# Shaping a helical minibinder against staphopain A

A phenylalanine on an exposed strand of staphopain A, a secreted cysteine protease of Staphylococcus aureus, lies at the centre of this binding site. Nonpolar side chains extend the surface beside it, and polar loops form the rim. The binder is a 66-residue miniprotein that lays two helices across the site.

Target sequence: YNEQYVNKLENFKIRETQGNNGWCAGYTMSALLNATYNTNKYHAEAVMRFLHPNLQGQQFQFTGLTPREMIYFEQTQGRSPQLLNRMTTYNEVDNLTKNNKGIAILGSRVESRNGMHAGHAMAVVGNAKLNNGQEVIIIWNPWDNGFMTQDAKNNVIPVSNGDHYQWYSSIYGY

Starting binder sequence: GLTKEERERKAKIAELDAQAKKVQEKQFSSFLKYVMENTSSPHDKAKILEYRKQLQEILKERAKYR

The predicted pose of the binder on its target:
């Protein structure tokens, strides 16, 4: 039997998309915390400013966040996040998401530019079993005002600009 | 507490958030239909893109009140 199944983080909403800045982690955490608390309180610029109160100009515009900074911020907001050094499985996404626990994706760009593999954070929105039986994870890339699916057995995420990000780590609340 | 200007700003943000919520519900439903059926339906894809366009306009307007 191939039964349809969809599970979505109940209050996940796209409220902003990433512009010309380095704030992907701020967008990701803001969307996930807004969903977890069912609020509109969080937005990326404020999260980045909270963690980097003294940066100015382009240094602030293009700073990112380390996984430690992401964990710290979530802790200041009353969460108990954990770092997982791999992609979450389909069942892990299902269990966490239906219990209103956010999952942030830590990606590394597969394509090398100037000898560098840029980091990128994205949000898990949920999971689904497609009509053909394929298990997928539903993802929000903060660049986009829409959603995408990722094969739950493949940790290489193709994104809208043609690049690929390896999902090497996850930050999640339990 | 709040000034007249602050109340008007918050009311406008709330209105835009309500509009965005409605559009996003339709966008997500269209997205699910498209991916679940595993088809290349040009109609379903066009609906997703139209809802993305509508959402982008709402979010752009909302950004003016940050």
């Amino acid at each position: 039997y191939n039964e349809q199944y969809v599970n979505k983080l109940e209050n996940f909403k796209i409220r902003e998309t990433q512009g010309n800045n380095g704030w992907c982690a701020g967008y990701t955490m803001s969307a996930l915390l807004n969903a977890t608390y069912n609020t509109n309180k969080y937005h990326a610029e404020a999260v980045m400013r909270f963690l980097h109160p003294n940066l100015q100009g382009q240094q602030f515009q293009f700073t990112g966040l380390t996984p430690r900074e992401m964990i710290y911020f979530e802790q200041t907001q009353g969460r108990s996040p954990q770092l997982l050094n791999r992609m979450t499985t389909y069942n892990e996404v299902d269990n966490l998401t239906k219990n209103n626990k956010g999952i942030a994706i830590l990606g590394s760009r597969v394509e090398s530019r100037n000898g560098m593999h840029a980091g990128h954070a994205m949000a898990v929105v949920g999971n689904a079993k497609l009509n053909n039986g394929q298990e997928v994870i539903i993802i929000w890339n903060p660049w986009d005002n829409g959603f995408m699916t990722q094969d739950a057995k493949n940790n290489v995420i193709p994104v809208s600009n043609g690049d690929h990000y390896q999902w090497y780590s996850s930050i999640y609340g339990y | 507490g709040l000034t007249k200007e602050e109340r008007e700003r918050k009311a406008k943000i709330a209105e835009l958030d309500a509009q965005a919520k409605k559009v996003q519900e339709k966008q997500f439903s269209s997205f699910l239909k498209y991916v679940m059926e595993n088809t290349s339906s040009p109609h379903d894809k066009a609906k997703i893109l139209e809802y993305r366009k509508q959402l982008q306009e709402i979010l752009k307007e909302r950004a003016k009140y940050r």

The binder's first helix covers that phenylalanine, target Phe147, while its second runs past target Asn145 and Arg15. All structures here are computed, and every effect on binding reflects a prediction model's assessment of the interface rather than a measurement. Each variant is made from the running best, initially the starting design, and compared with it.

## The contact faces of the two helices

Variant 1, Met36→Ser + Leu55→Ala + Leu59→Ala + Lys60→Arg, comes out far behind in the prediction. In the starting binder, Met36 rests against target Val6, Lys129 and Leu130, Leu55 against target Asn145, and Leu59 against target Arg15, while Lys60 has no lasting partner. The model cannot place the variant reliably, plausibly because so much nonpolar surface disappears at once.

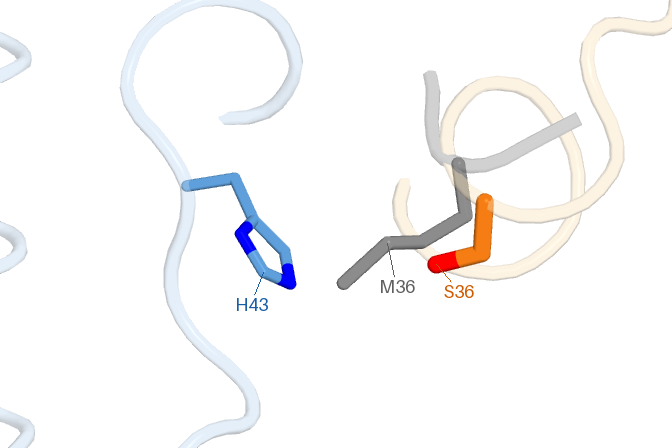
Met36→Ser with the old binder overlaid on the new pose, showing the old side chain in gray, the new in orange and target His43 in blue. These views use one predicted model apiece and draw its polar contacts as dashes; some don't hold up in repeat predictions, and the text doesn't count them.

Variant 2, Gln24→Lys + Val35→Pro + Met36→Ser + His43→Glu, is much less likely to bind, by the model. Binder Gln24 normally hydrogen-bonds to the backbone of target Ile14, and Val35 leans on target Thr149; the binder's own His43 makes no steady contact. No dependable pose emerges. Proline may distort the end of the first helix, and lysine cannot reproduce an amide's bonding, but neither effect is isolated.

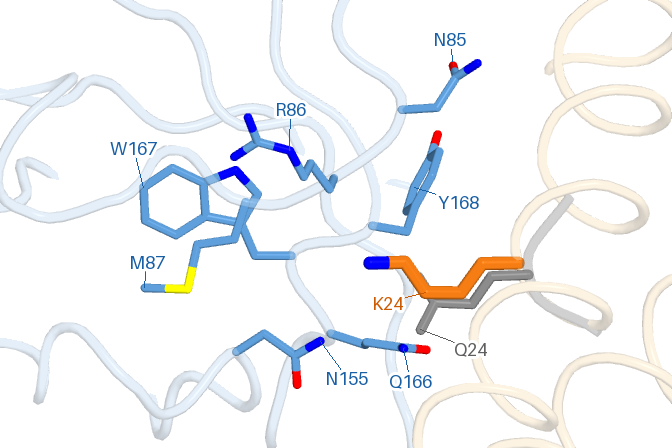
Gln24→Lys, with the old binder overlaid on the new pose, near target Asn85, Arg86, Met87 and Trp167.

Variant 3, Met36→Ser + Ile48→Leu + Leu55→Ala + Leu59→Ala, is predicted to diminish binding. Ser36 exchanges methionine's packing for hydrogen bonds with target Gln4 and Asn131. Ala55 loses target Asn145, Ala59 only grazes target Arg15, and position 48 stays out of contact. The new polar bonds apparently do not repay the lost packing.

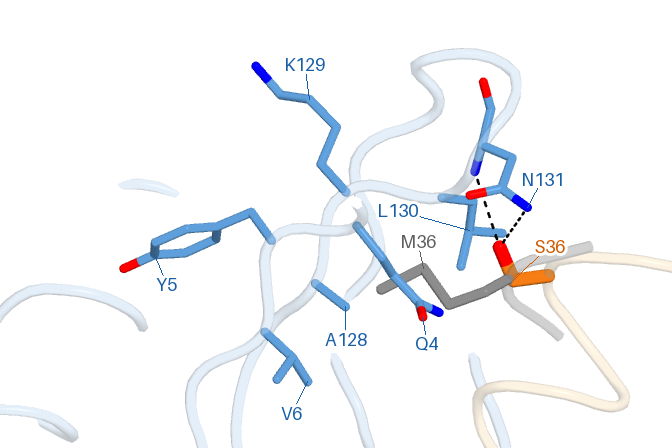
Met36→Ser among target Gln4, Val6, Lys129, Leu130 and Asn131.

With Phe31→Ile + Met36→Ser + Leu55→Ala, variant 4 falls far behind in the prediction. The ring of binder Phe31 ordinarily spans target Ile138, Phe147, Met148 and Thr149. Isoleucine is also nonpolar but has less reach, and with side chains shortened on both helices, the binder's placement becomes uncertain.

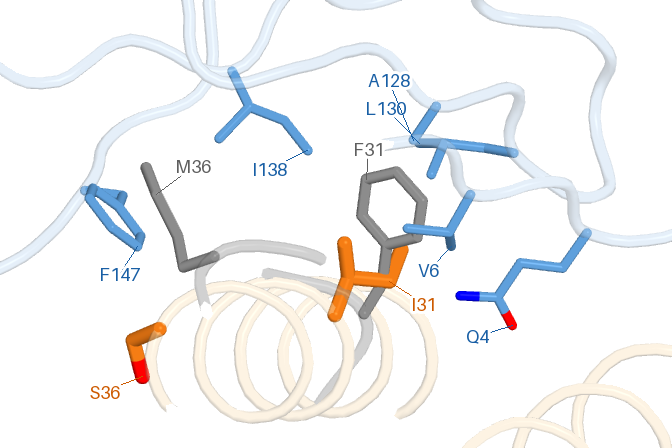
Phe31→Ile + Met36→Ser, with the old binder overlaid on the new pose, beside target Val6, Leu130, Ile138 and Phe147.

Variant 5, Gln24→Val + Leu32→Asp + Arg52→Asn + Arg66→Asn, is predicted to diminish binding sharply. Besides removing the Gln24 amide, it puts a charge where binder Leu32 meets nonpolar target Val6. It also shortens binder Arg52, which reaches the backbone of target Phe147, and Arg66, which lies against target His43. Any of these could contribute, and there is no trustworthy pose to distinguish them.

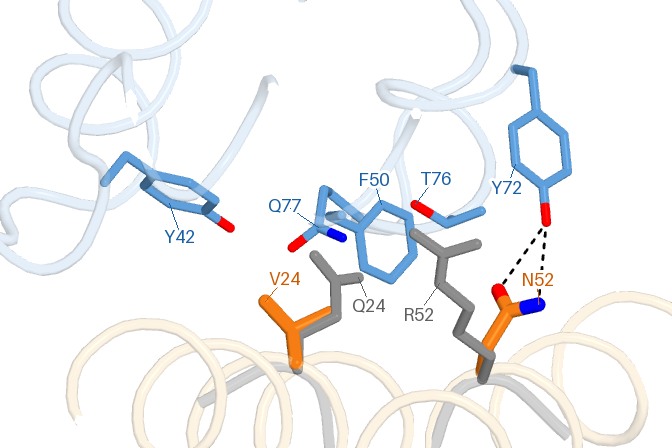
Arg52→Asn + Gln24→Val, with the old binder overlaid on the new pose, near target Tyr42, Phe50 and Tyr72.

## The loops around the rim

Variant 6, the single swap Glu37→Tyr, comes out behind in the prediction. At the end of the first helix, glutamate only brushes target Asn131, whereas tyrosine settles against it. However, neighbouring binder Met36 loses its contact with target Val6 and a backbone hydrogen bond to Asn131. The ring seems to gain its contact at its neighbour's expense.

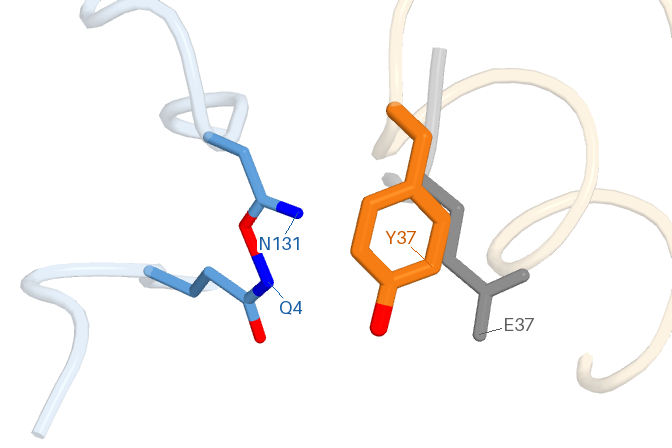
Glu37→Tyr beside target Gln4 and Asn131.

Leu55→Ala alone makes variant 7 far less likely to bind, by the model. Leucine reaches from the second helix to target Asn145, and with only a methyl group there, the binder has no well-defined position. This suggests that the starting design relies on the leucine to seat that helix.

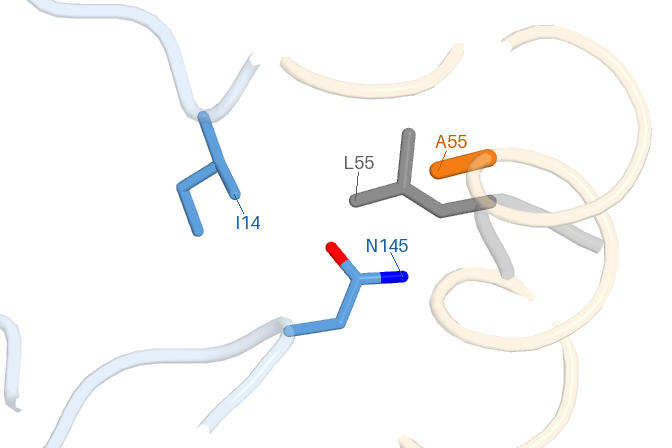
Leu55→Ala near target Ile14 and Asn145.

Variant 8 isolates Met36→Ser, which is predicted to diminish binding. Serine keeps a backbone hydrogen bond to target Asn131 and bonds to target Gln4, but gives up methionine's contacts with target Val6, Lys129 and Leu130. Binder Val35 picks up the Leu130 contact, which appears to be incomplete compensation in this background.

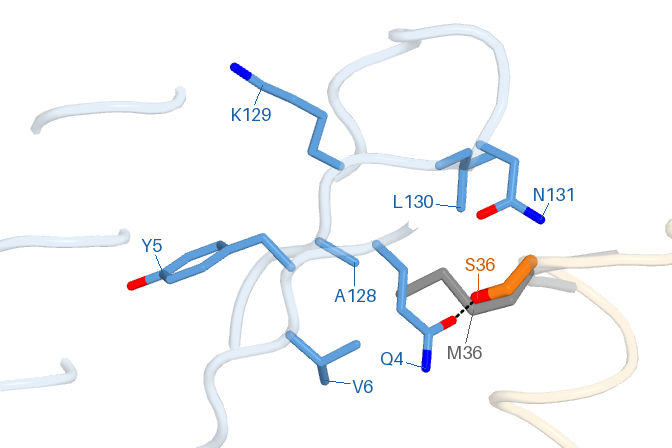
Met36→Ser with target Gln4, Val6, Leu130 and Asn131.

Variant 9, Arg66→Tyr, comes out ahead in the prediction. The binder's last residue lies against target His43 both before and after the swap, and a flat, neutral ring may suit the histidine better than a flexible cation does. Elsewhere, binder Asp17 gains a hydrogen bond to target Asn40, and Arg62 settles against target Arg15. Tyr66 is carried forward in the new running best.

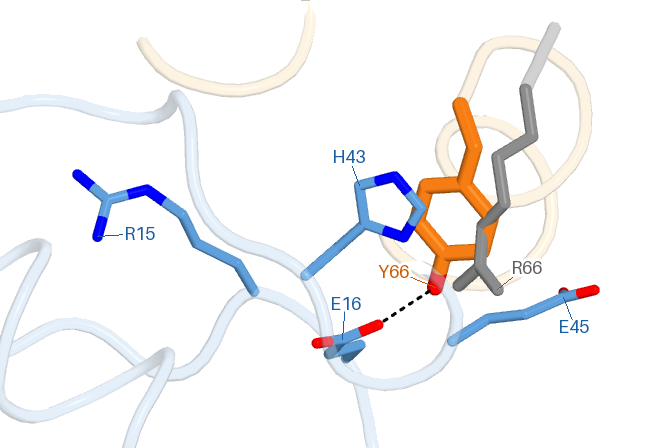
Arg66→Tyr beside target Arg15, Glu16, His43 and Glu45.

## The central strands and their edges

Variant 10, Phe31→Ile + Glu37→Tyr + Leu55→Ala, lands far behind the new running best in the prediction. It trims the binder's cover over target Phe147 and Asn145 while adding bulk near target Asn131, and no reliable pose results. The swaps at 37 and 55 are each unfavourable in the starting design, so the loss cannot be assigned to Ile31.

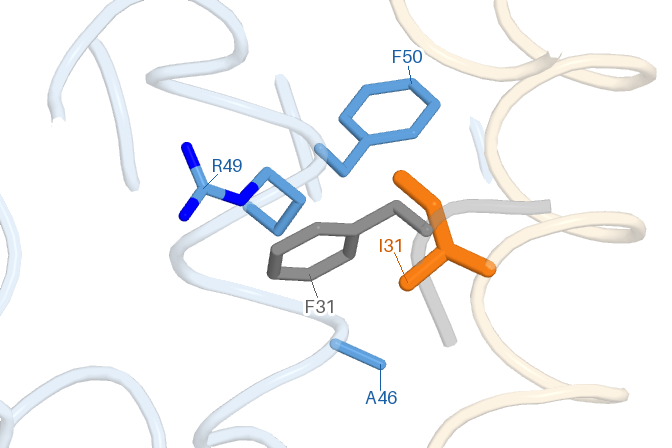
Phe31→Ile, with the old binder overlaid on the new pose, near target Ala46, Arg49 and Phe50.

Variant 11 repeats Met36→Ser, now alongside Tyr66, and comes out about level in the prediction. Serine again bonds to target Gln4 and keeps the backbone link to target Asn131, while contacts with target Lys129 and Leu130 disappear. The swap is not retained. Comparison with variant 8 suggests that methionine's value depends on the rest of the binder.

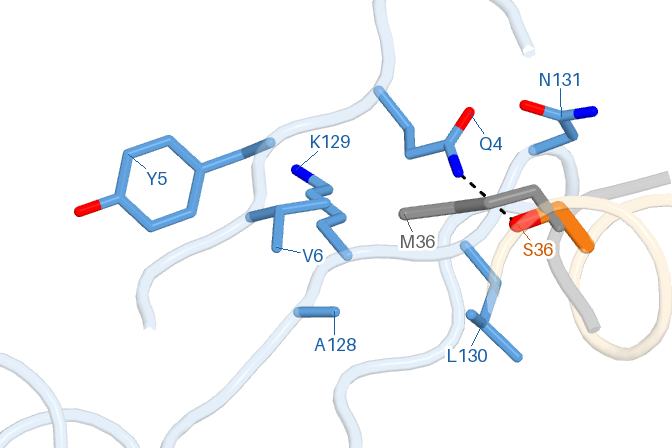
Met36→Ser amid target Gln4, Lys129, Leu130 and Asn131.

Phe28→Glu leaves variant 12 less likely to bind, by the model. The binder's phenylalanine fits against target Lys8, Ile138 and Phe147. Glutamate forms a salt bridge with Lys8 and still meets Phe147, but both it and binder Phe31 lose Ile138. An exposed ion pair, competing with water, is probably a poor exchange for covering this nonpolar patch.

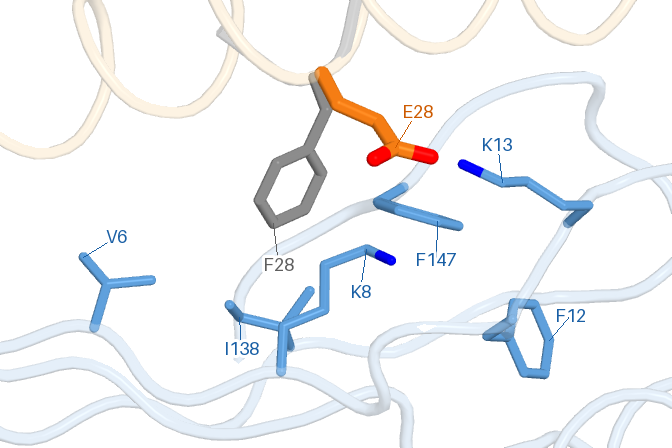
Phe28→Glu facing target Lys8, Ile138 and Phe147.

Variant 13, Met36→Ser + Leu55→Ala + Leu59→Ala, is predicted to diminish binding greatly. In the running best, Leu55 meets target Asn145 and Leu59 meets target Ile14 and Arg15; the variant has no convincing placement. Since Ser36 alone is neutral in this background, the shortened leucines are the likelier cause.

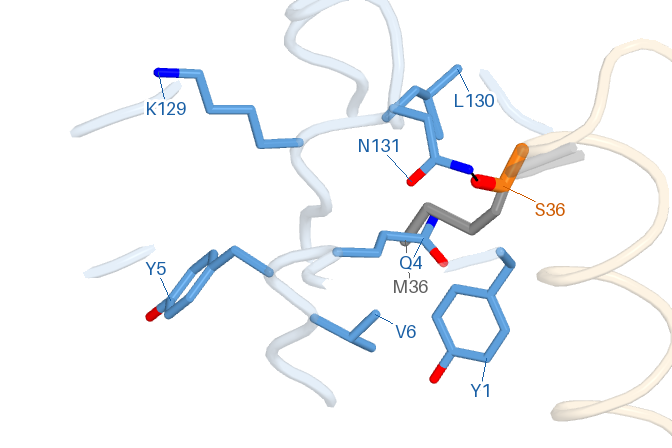
Met36→Ser near target Tyr1, Gln4, Val6 and Asn131.

## The loop bearing target Ile14 and Arg15

Variant 14, Gln24→Val, comes out far behind in the prediction. The glutamine lies along target Lys13 and Ile14 and hydrogen-bonds to the backbone of the latter. Valine is shorter, lacks a polar group and is less suited to a helix. The model finds no settled pose, consistent with the amide anchoring the first helix to this loop.

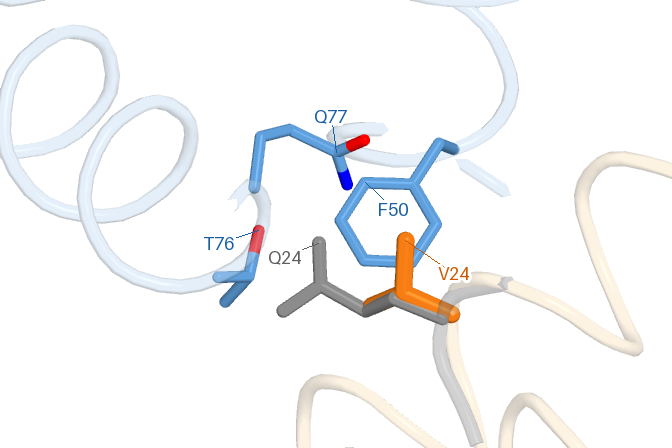
Gln24→Val, with the old binder overlaid on the new pose, near target Phe50, Thr76 and Gln77.

Variant 15, Lys21→Asp + Leu55→Ala + Leu59→Ala, is predicted to boost binding. Asp21 keeps lysine's contact with target Lys13 and adds a salt bridge to target Arg15. Ala55 nestles against target Asn145 with a backbone hydrogen bond, Ala59 makes only glancing contacts, and binder Gln56 engages target Thr17 and Asn145.

The same alanines fare badly in variant 13. A reasonable inference is that reversing the charge beside a positive loop supports an arrangement in which small side chains suffice, although Asp21 is never tested alone. All three swaps enter the running best.

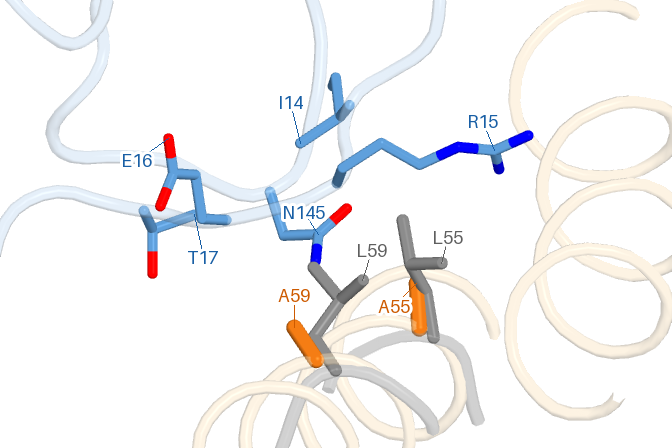
Leu59→Ala + Leu55→Ala against target Ile14, Arg15, Glu16, Thr17 and Asn145.

## The end of the first helix and the strands beneath it

With Ser30→Val + Phe31→Ile + Met36→Ser + Ile48→Leu, variant 16 is more likely to bind, by the model. Ile31 keeps target Ile138 and Phe147 but releases Met148 and Thr149, and Ser36 retains only the backbone bond to target Asn131. Leu48 skims target Phe147, while position 30 remains out of contact.

Binder Gln24 now also bonds to the backbone of target Phe12, and Gln27 to that of target Phe147. Smaller side chains may let the helix settle differently, but no single swap can take the credit. All four pass into the running best.

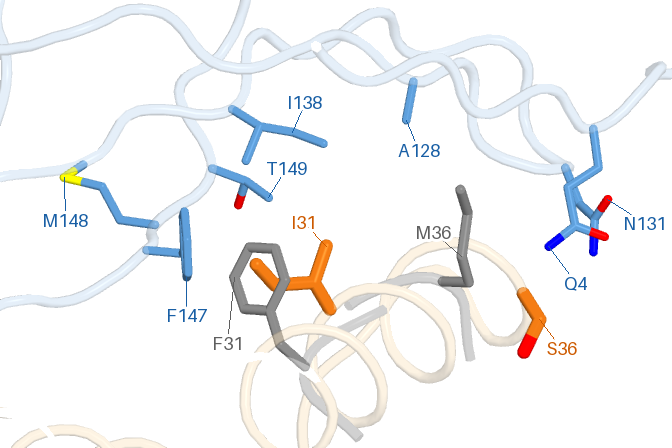
Met36→Ser + Phe31→Ile with target Asn131, Ile138, Phe147, Met148 and Thr149.

Variant 17, Ser29→Ala, falls behind in the prediction. Neither side chain has a steady partner on the target, so direct contacts do not explain the result. The effect may be indirect, as binder Gln27 loses its packing against target Phe147, Phe28 leaves target Ile138, and Ser36 drops its bond to target Asn131.

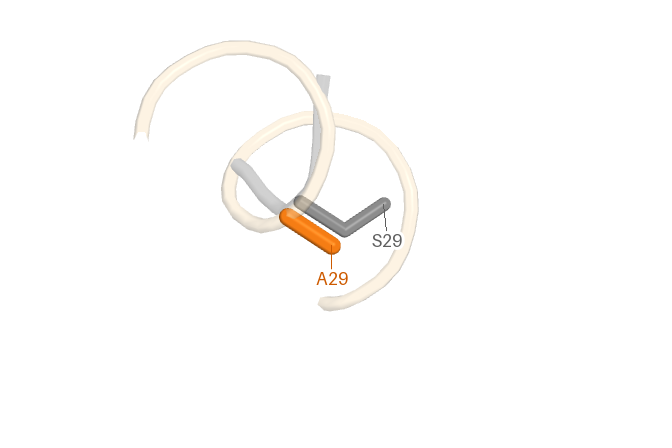
Ser29→Ala, with no target residue near enough to draw.

Variant 18, Asn38→Asp + Leu49→Lys + Tyr66→Val, is predicted to diminish binding. Asn38, in the binder's connecting loop, hydrogen-bonds to the backbone of target Asn131 and Asn132. Aspartate loses these links, perhaps because its carboxylate cannot donate a hydrogen bond. Val66 no longer reaches target His43, and position 49 contacts the target in neither form. The share owed to each swap is unresolved.

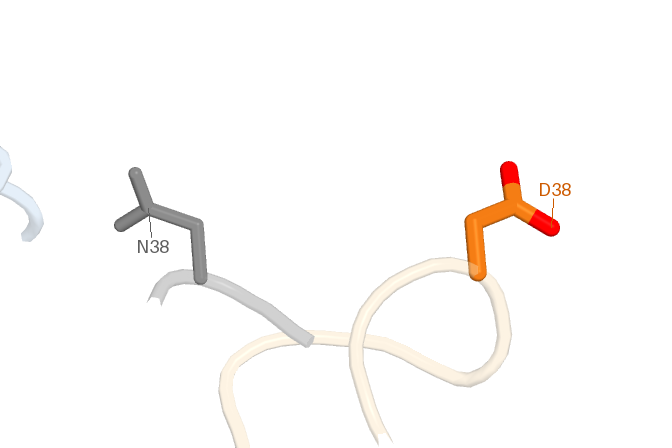
Asn38→Asp, with the old binder overlaid on the new pose and no target residue near enough to draw.

Variant 19, Gln27→Tyr + Phe28→Val + Val35→Leu + Gln56→Asn, is much less likely to bind, by the model. Tyr27 preserves the bonds to the backbone of target Asn145 and Phe147, and Asn56 finds polar partners in target Thr17, Asp144 and Asn145. Val28, however, loses target Ile138 and Phe147, while Leu35 keeps target Leu130 but gives up Gln4, Val6 and Ala128. Poorer nonpolar fit is the likeliest explanation, in line with variant 12.

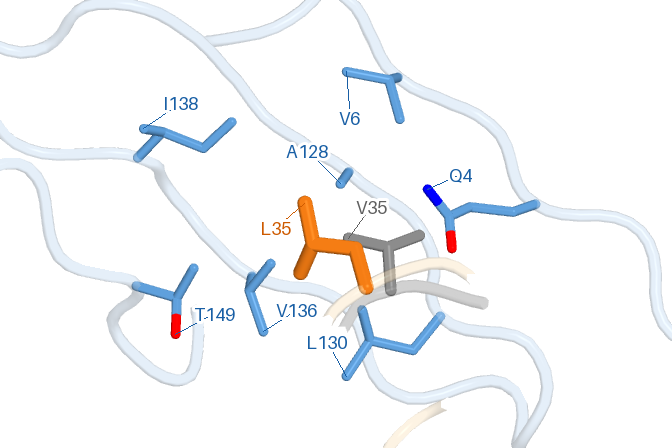
Val35→Leu among target Gln4, Val6, Ala128, Leu130 and Thr149.

## The whole interface

The best design overall is variant 16, which comes out far ahead of the start in the prediction and has a confidently modelled interface. It carries Lys21→Asp + Ser30→Val + Phe31→Ile + Met36→Ser + Ile48→Leu + Leu55→Ala + Leu59→Ala + Arg66→Tyr.

Final binder sequence: GLTKEERERKAKIAELDAQADKVQEKQFSVILKYVSENTSSPHDKAKLLEYRKQAQEIAKERAKYY

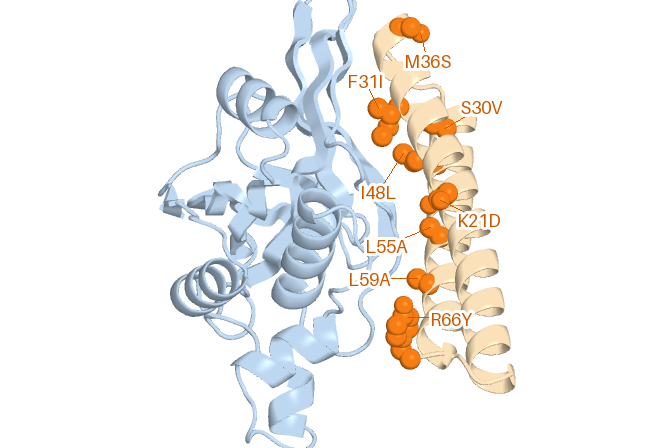
The final complex, with the target in pale blue, the binder in pale orange and side chains that differ from the start as orange spheres.

The predictions favour a binder that covers the target's strands with nonpolar side chains. An aromatic ring at binder position 28 and a hydrophobic residue at 31 shield target Ile138 and Phe147, while Leu32, Tyr34 and a compact Val35 extend the cover to target Val6 and Leu130.

Around this core, they favour side chains that hydrogen-bond to exposed target backbone: glutamine at 24 and 27, asparagine at 38 and arginine at 52. Aspartates at binder positions 17 and 21 complement target Arg15, and tyrosine at 66 suits target His43. Small residues at 36, 55 and 59 are acceptable in the appropriate company, with the alanine pair coming out ahead only alongside Asp21.

The changes to avoid, by the model, are replacing the amide at 24, putting a charged or small residue at 28, crowding the rim with tyrosine at 37, and shortening Leu55 without support elsewhere. Even Ser29, which has no steady target contact, is predicted to be better left in place than changed to alanine.